Nanobody mutants against a bacterial HIT domain-containing protein

The target is a bacterial HIT domain-containing protein: MTDCVFCKIIKGDIPCAKVYEDDDVLAFDDIHPMAPVHVILIPKNHIATLMDVDASHTDIAGRLIAAAQHVAKIKKVADGGFRAVFNCNADGGQVVFHLHMHLLGGRKLEDQLG

The starting binder is a nanobody (VHH), numbered sequentially along its chain: EVQVVESGGGLVQPGGSLRLSCAASGFTSDTLIRIMAWYRQAPGNQHERVAIIFNIGYTHYPDSVKGRFTISRDNAKNTGYLQMNSLKSEDTAVYYCARILTNYSGFYKIVYWGQGTQVTVSS

Predicted complex (target, then binder):
């Protein structure tokens, strides 16, 4: 999608601080981090929201979770812990409509989720 | 300096239509996500968001206007629009355009407001 900022990052049109990449997933540091570790994990195939994941995308959720394990090890938050978050649509706080997981860590995170 | 200017308000009969415009200029940041929203305020009420459009064209509307209002934008003109159809007396308000710059998570926001344009629905 030519207007999607994450698609532009995947194509290399916008630079990113890459953390992990495989055939299906790209992970990079958020440019305005909300925690000492804040990594964005995205499918390379454009899927707009969590609600747009269907039977044709059955592997992508598992691949994002597997990528999160790699990212947690690279960022050294696997033992101490991290939070993995999907935001979906407006009430969920989604502002980029390309499916993405936020991986947050590197400190004690706030207990309240919402 | 960022400038946001609404236009297109006026007096219309119930059931009528209006199209509001939101022209903007002066944005300097290229690392933030640009979102546009329309809000309205009637006397004695809080501001109500009536439409929002995200970077790639995703939109959201409250039930009070869903199906009647449509937000859109023309990126080449840096202008947004609110098409208001099937107007009702309760739609009478000052309408404000908001231009929102935010990070990927939505926690960091800068909001630029226009001065507002009056919409009056009256027989």
């Amino acid at each position: 999608m030519t207007d999607c900022v994450f698609c532009k990052i995947i194509k290399g049109d916008i630079p990113c601080a890459k953390v992990y990449e495989d055939d299906d997933v790209l992970a990079f540091d958020d440019i305005h981090p909300m925690a000492p570790v804040h990594v964005i994990l995205i499918p390379k195939n454009h899927i707009a929201t969590l609600m747009d994941v269907d039977a044709s995308h059955t592997d992508i959720a598992g691949r994002l979770i597997a990528a999160a394990q790699h990212v947690a090890k690279i960022k050294k938050v696997a033992d101490g812990g991290f939070r993995a978050v999907f935001n979906c649509n407006a009430d969920g706080g989604q502002v980029v409509f390309h499916l993405h997981m936020h991986l947050l860590g590197g400190r004690k995170l706030e207990d309240q989720l919402g | 300096e960022v400038q946001v200017v609404e236009s297109g308000g006026g007096l219309v009969q119930p059931g009528g239509s209006l199209r509001l415009s939101c022209a903007a200029s002066g944005f300097t940041s290229d690392t933030l996500i640009r979102i546009m929203a329309w809000y309205r305020q009637a006397p004695g009420n809080q501001h109500e968001r009536v439409a929002i459009i995200f970077n790639i064209g995703y939109t959201h509307y409250p039930d009070s206007v869903k199906g009647r209002f449509t937000i859109s934008r023309d990126n080449a003109k840096n202008t947004g629009y609110l098409q208001m159809n099937s107007l009702k007396s309760e739609d009478t308000a000052v309408y404000y355009c908001a231009r929102i710059l935010t990070n990927y998570s939505g926690f960091y926001k800068i909001v630029y407001w226009g001065q507002g344009t009056q919409v009056t629905v009256s027989s």

All structures and binding effects described here are predicted by computation, and none has been measured.

Mutant 1. Binder threonine 102, in CDR3, is mutated to isoleucine. The threonine rests against target Val95. Predicted binding is greatly reduced from that of the starting design, which remains the baseline. The mutant cannot be placed reliably on the target. Both side chains are branched, so the loss suggests that the threonine hydroxyl matters or that there is no room for an extra carbon.

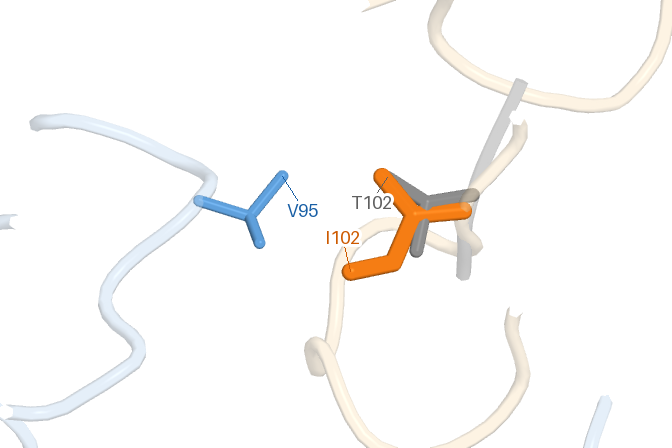
Threonine 102 to isoleucine beside target Val95, with the old side chain in gray, the new one in orange and the target in blue. Each close-up shows one of several predicted models, with close polar atoms joined by dashes; some don't hold up in repeat predictions, and the text doesn't count them.

Mutant 2. The mutation is tyrosine 58 to tryptophan, in CDR2 of the binder, where the tyrosine lies against target Ala48 and Phe97. It is predicted to be highly damaging. No dependable bound structure emerges. Tryptophan is still aromatic, but its wider double ring probably fits poorly in a space that suits tyrosine.

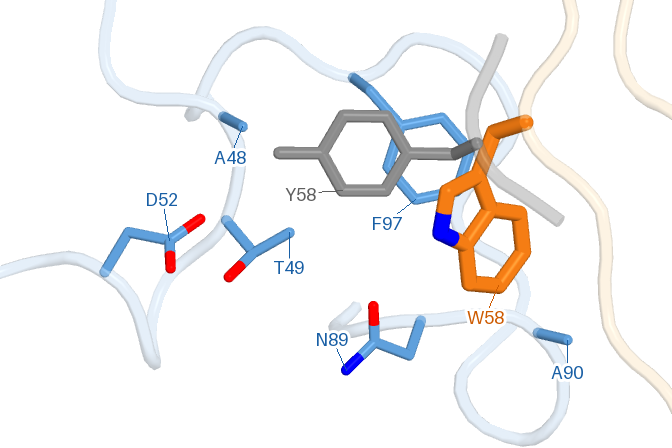
Tyrosine 58 to tryptophan, with target residues including Ala48, Asp52 and Phe97.

Mutant 3. In CDR1, binder leucine 32 is changed to histidine. The leucine touches the target's His32, which happens to share its number. The change is predicted to weaken binding severely. The new side chain's position is uncertain, but a polar imidazole may be a poor substitute for the nonpolar surface that leucine offers this target loop.

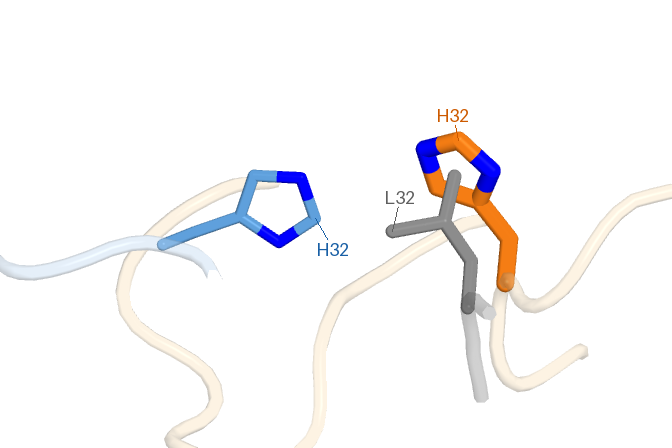
Binder leucine 32 to histidine, next to target His32.

Mutant 4. Binder glycine 106, a CDR3 residue that only grazes target Val95, is mutated to methionine. Predicted binding is sharply reduced. The complex is too uncertain to yield contacts. Glycine may be needed here because it takes up so little space, or because it permits a backbone turn that other residues resist.

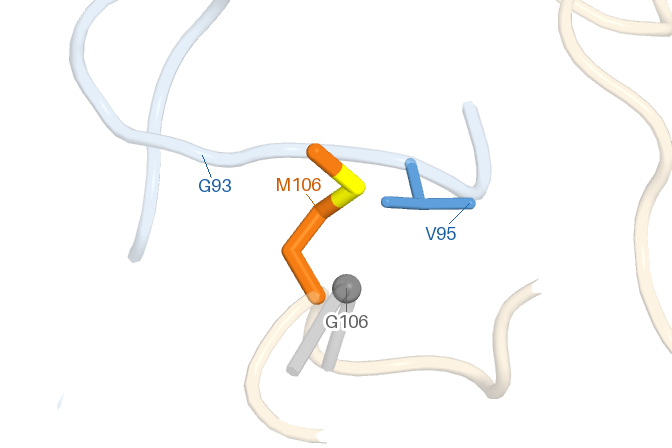
Glycine 106 to methionine, near target Gly93 and Val95.

Mutant 5. This mutant takes binder leucine 32 to glutamine, replacing the CDR1 side chain that leans on target His32. The mutation is predicted to be damaging. There is no trustworthy placement of the binder. Glutamine has enough length to reach the target but ends in a polar amide, so lost hydrophobic contact is a plausible cause.

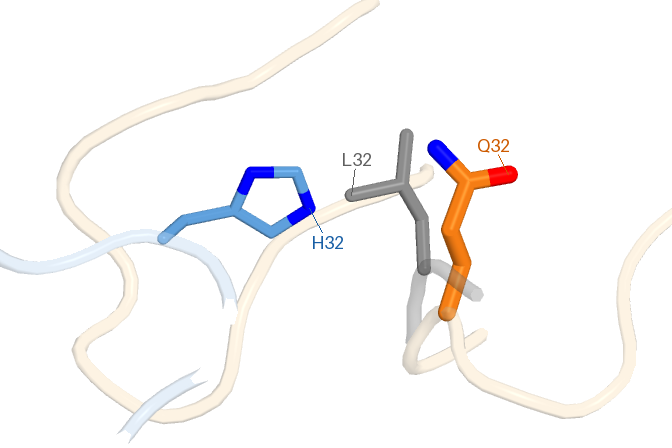
Binder leucine 32 to glutamine, next to target His32.

Mutant 6. Binder glycine 106 is changed to leucine, at the point where CDR3 brushes past target Val95. This is predicted to weaken binding greatly. The bound arrangement is unresolved. With both flexible methionine and branched leucine faring badly, the likely problem is having a bulky side chain here, whatever its shape.

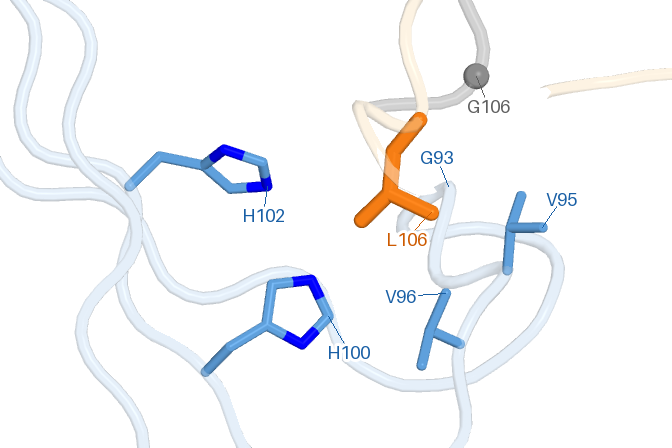
Glycine 106 to leucine, among target Gly93, Val95, Val96, His100 and His102.

Mutant 7. The mutation is binder leucine 32 to serine, at the CDR1 contact with target His32. Predicted binding is reduced by a wide margin. No new contacts can be assigned with confidence. Serine is both short and polar, and together with histidine and glutamine it suggests that this position needs a substantial nonpolar surface.

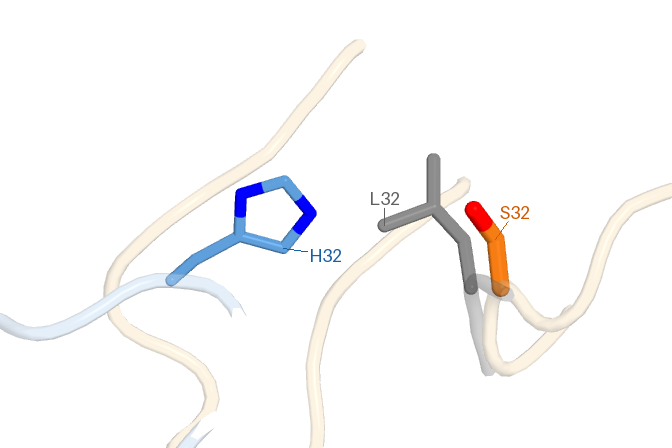
Binder leucine 32 to serine, next to target His32.

Mutant 8. Binder phenylalanine 54, in CDR2, is mutated to isoleucine. Its ring sits against target Val95 and Phe97. The mutation is predicted to weaken binding. The model does not settle on a reliable complex. Isoleucine is hydrophobic too, which implies that the reach and flat face of the ring count for something on this patch.

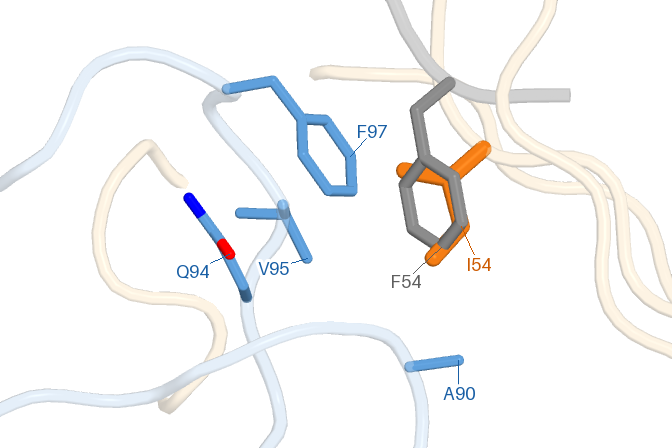
Phenylalanine 54 to isoleucine, facing target Ala90, Gln94, Val95 and Phe97.

Mutant 9. Changing binder phenylalanine 54 to glycine removes the side chain that meets target Val95 and Phe97. The effect is predicted to be severely damaging. Where the binder would sit is unclear. The loss is larger than with isoleucine, as might be expected if the hydrophobic patch is left uncovered and CDR2 also becomes more flexible.

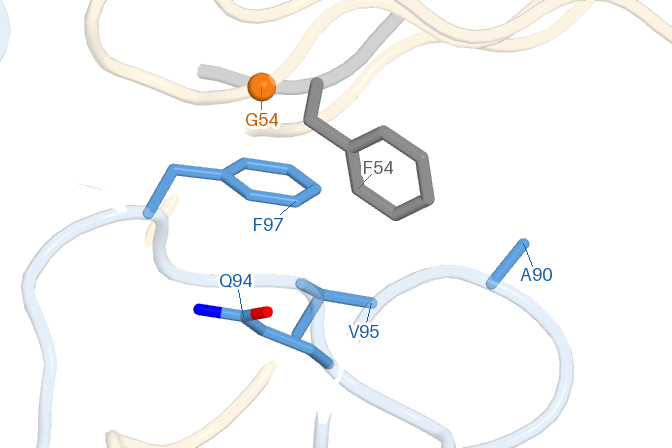
Phenylalanine 54 to glycine, facing target Ala90, Gln94, Val95 and Phe97.

Mutant 10. In CDR2, binder isoleucine 56 is mutated to phenylalanine. The isoleucine contacts Met1, Asp3 and Cys4 at the target's N-terminus, as well as target Phe97. Predicted binding is reduced. The ring cannot be located with any certainty, but it may be too long and rigid to lodge between these two parts of the target.

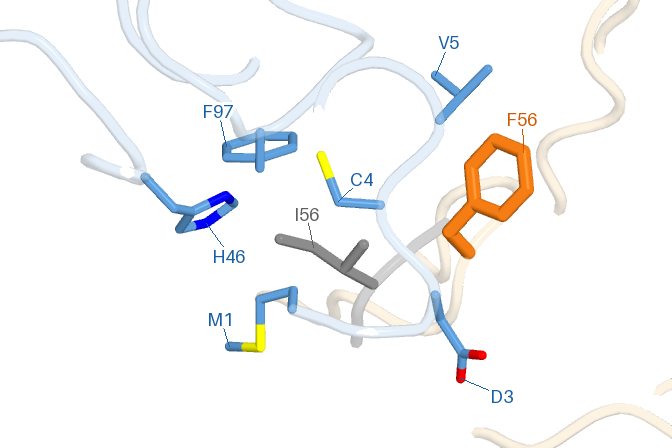
Isoleucine 56 to phenylalanine, with target residues including Met1, Asp3, Cys4 and Phe97.

Mutant 11. Binder isoleucine 35, a CDR1 residue in contact with target Val95, is changed to tyrosine. The mutation is predicted to be tolerated, with binding about unchanged, and the baseline keeps isoleucine. Tyr35 still meets target Val95. Binder Phe54 picks up target Ala90, while target Asp30 gains a contact from binder Asn103 and a backbone hydrogen bond from binder Tyr104. However, binder Ile33 and Tyr104 both lose target Val96, so gains and losses may cancel.

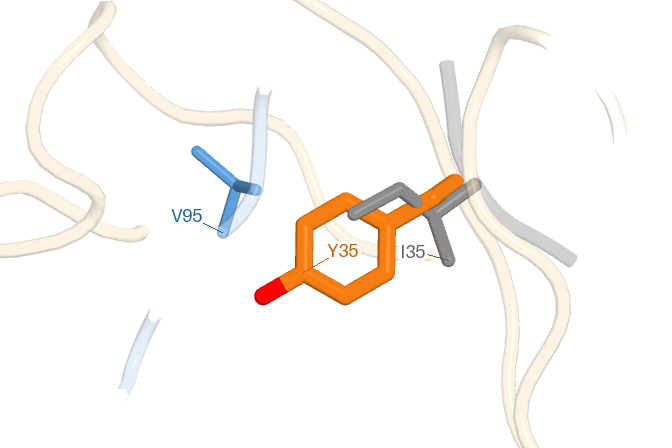
Isoleucine 35 to tyrosine, beside target Val95.

Mutant 12. The mutation is binder tyrosine 58 to alanine, replacing the CDR2 ring that lies on target Ala48 and Phe97. Predicted binding is much reduced. No credible complex is obtained. A methyl group probably cannot span the two target residues, and since tryptophan also fares badly, the site appears to need something close to tyrosine in size and shape.

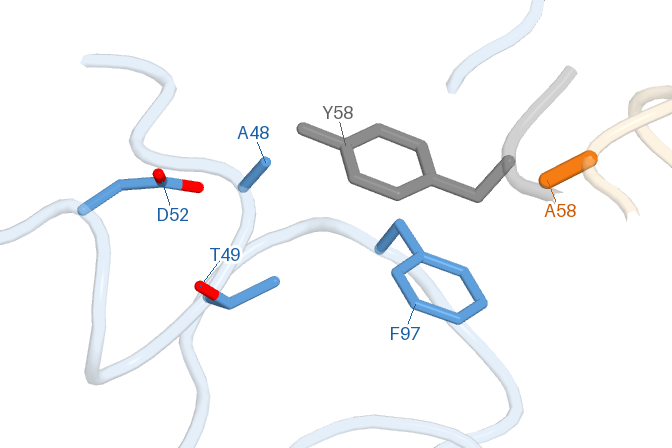
Tyrosine 58 to alanine, near target Ala48, Thr49, Asp52 and Phe97.

Mutant 13. Binder phenylalanine 107, in CDR3, is mutated to glycine. The ring rests on target Met34. Predicted binding is improved, and this mutant becomes the baseline. Gly107 hardly reaches Met34, but binder Asn103 gains a hydrogen bond to target Asp30 and binder Phe54 adds target Ala90. Binder Leu32 shifts from target His32 to Ile31, and binder Tyr104 loses target Val96. Removing the ring may let CDR3 settle more favorably, outweighing the lost contacts.

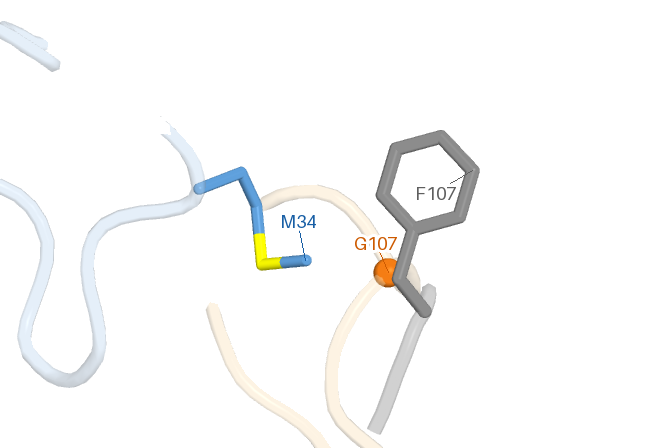
Phenylalanine 107 to glycine, beside target Met34.

Mutant 14. On the Gly107 baseline, binder phenylalanine 54 is changed to leucine. The ring now covers target Ala90, Val95 and Phe97. The mutation is predicted to be damaging and is not kept. Leu54 holds on to Phe97 but no longer engages Ala90 or Val95. As with isoleucine, an aliphatic side chain seems unable to cover the breadth of this patch.

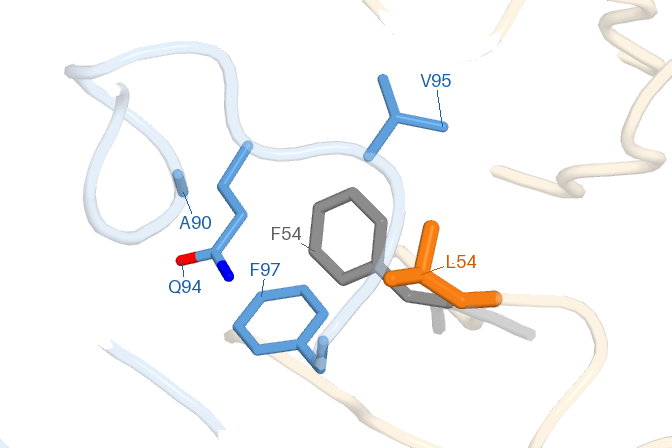
Phenylalanine 54 to leucine, facing target Ala90, Gln94, Val95 and Phe97.

Mutant 15. Binder serine 105, in CDR3, is mutated to valine. The serine makes glancing contact with target Asp30, Met34, His38, Asn87, Gly93, Val95 and His102. The change is predicted to weaken binding drastically. Valine has no well-defined position in the complex. The serine's neighbors suggest a close, partly polar pocket, which would accept a small hydroxyl more readily than a branched hydrocarbon.

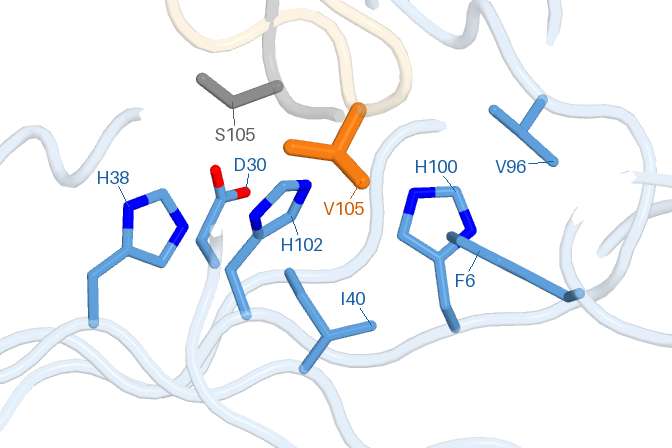
Serine 105 to valine, with target residues including Asp30, His38, His100 and His102.

Mutant 16. The mutation is binder leucine 32 to tyrosine. In the current baseline, this CDR1 leucine lies against target Ile31. The change is predicted to be advantageous, so Tyr32 joins Gly107 in the baseline. Tyrosine touches the same Ile31, and the contacts alone do not explain the gain. Its broad ring may supply more of the nonpolar surface that histidine, glutamine and serine lack, although those were tested before Gly107 was present.

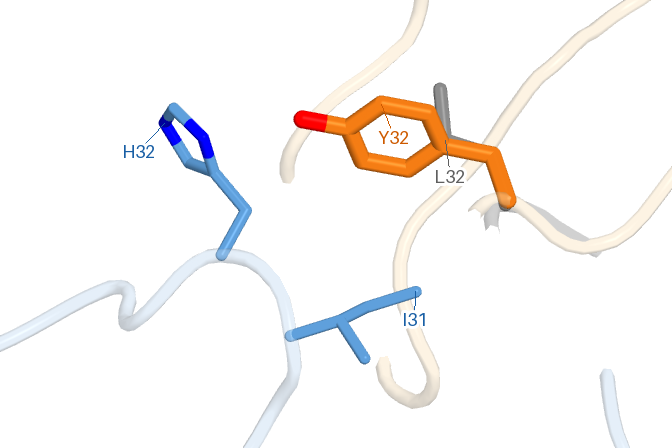
Binder leucine 32 to tyrosine, next to target Ile31 and His32.

Mutant 17. In CDR3, binder asparagine 103 is changed to glycine. The asparagine lies along target Asp30, Ile31 and His32, forming hydrogen bonds to Asp30 and the backbone of His32. Predicted binding is greatly reduced. Gly103 only skims target Ile31, His32 and Val95. Binder Tyr104 loses target Ile40 and its backbone hydrogen bond to Asp30 while gaining target Val5 and Val96, and binder Tyr32 moves from target Ile31 to His32. The asparagine's hydrogen bonds probably hold its neighbors in register.

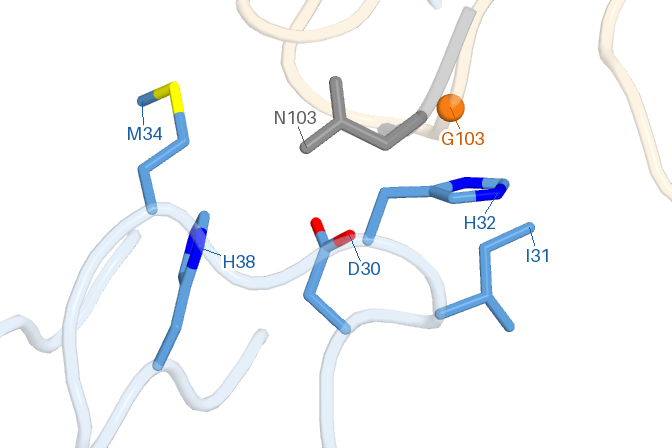
Asparagine 103 to glycine, with target residues including Asp30, Ile31 and His32.

Mutant 18. Binder tyrosine 108, whose ring leans from CDR3 onto target His32, is mutated to asparagine. This is predicted to be very damaging. Asn108 makes no lasting contact with the target. Binder Asn103 loses its hydrogen bond and packing with target Asp30, and binder Tyr32 loses target Ile31, though binder Tyr104 gains target Val5. The ring seems to brace the surrounding interface in a way that a short amide cannot.

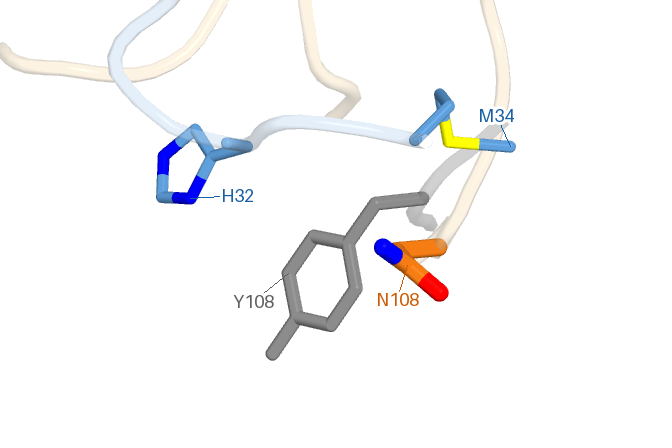
Tyrosine 108 to asparagine, near target His32 and Met34.

Mutant 19. Binder asparagine 55, in CDR2, is changed to aspartate. In the baseline, the asparagine has only faint contact with target Val5 and Val95. The mutation is predicted to strengthen binding and is carried forward. Asp55 sits against target Val96 and forms a hydrogen bond to the backbone of target Phe97. A carboxylate is a good acceptor for a backbone NH, and it probably anchors CDR2 to this loop without adding bulk.

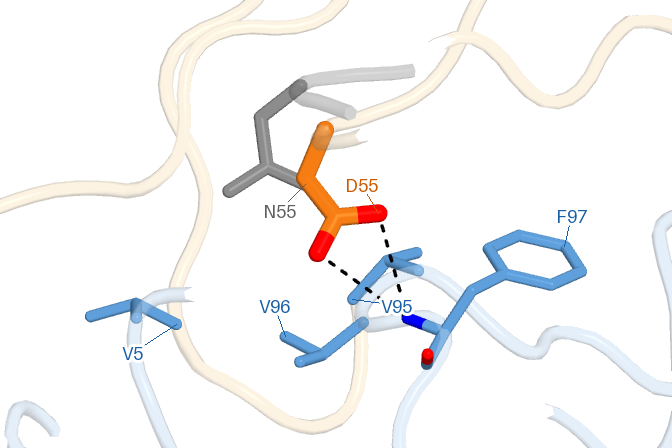
Asparagine 55 to aspartate, among target Val5, Val95, Val96 and Phe97.

The best design overall is mutant 19, which combines phenylalanine 107 to glycine, leucine 32 to tyrosine and asparagine 55 to aspartate. Its predicted binding is greatly improved over the start, and its interface is modelled with confidence.

Its sequence is: EVQVVESGGGLVQPGGSLRLSCAASGFTSDTYIRIMAWYRQAPGNQHERVAIIFDIGYTHYPDSVKGRFTISRDNAKNTGYLQMNSLKSEDTAVYYCARILTNYSGGYKIVYWGQGTQVTVSS

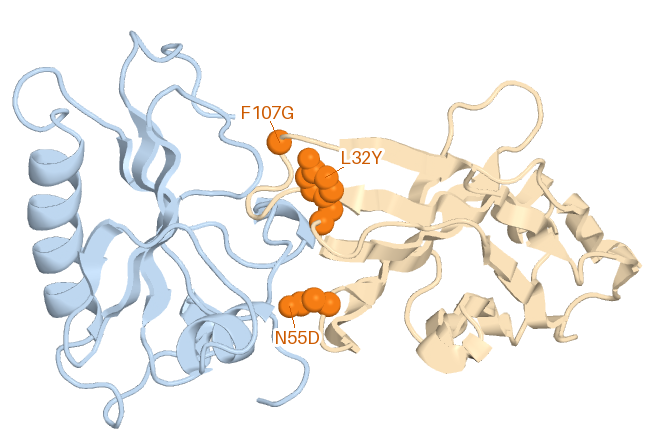
The whole final complex, with the target in pale blue, the binder in pale orange and the side chains that differ from the start as orange spheres.

The predictions favor a binder that engages two main regions of this target. The first is the hydrophobic surface of target Val95, Val96 and Phe97, with Ala48 and Ala90 nearby. Here the binder does best with phenylalanine at 54, tyrosine at 58, compact isoleucine at 56 and threonine at 102, plus aspartate at 55 to bond with the target backbone. Binder position 35 accepts either isoleucine or tyrosine.

The second is the target loop from Asp30 to His32. Here the predictions favor hydrogen bonding by binder Asn103, flanked by tyrosines at binder positions 32 and 108. Binder Tyr104 contacts target Phe6, Phe28, Asp30, Ile31 and Ile40 and looks central, although no mutant tests it. The binder residues that follow it are best kept small, with serine at 105 and glycine at 106 and 107.

The predictions argue against added bulk at binder positions 56, 102, 105 and 106, against giving up the ring at 54, 58 or 108 or enlarging it at 58, against smaller polar residues at 32, and against removing the amide at 103. Hydrophobic side chains appear to help only where their shape fits, and a residue that scarcely touches the target does not necessarily have room to grow.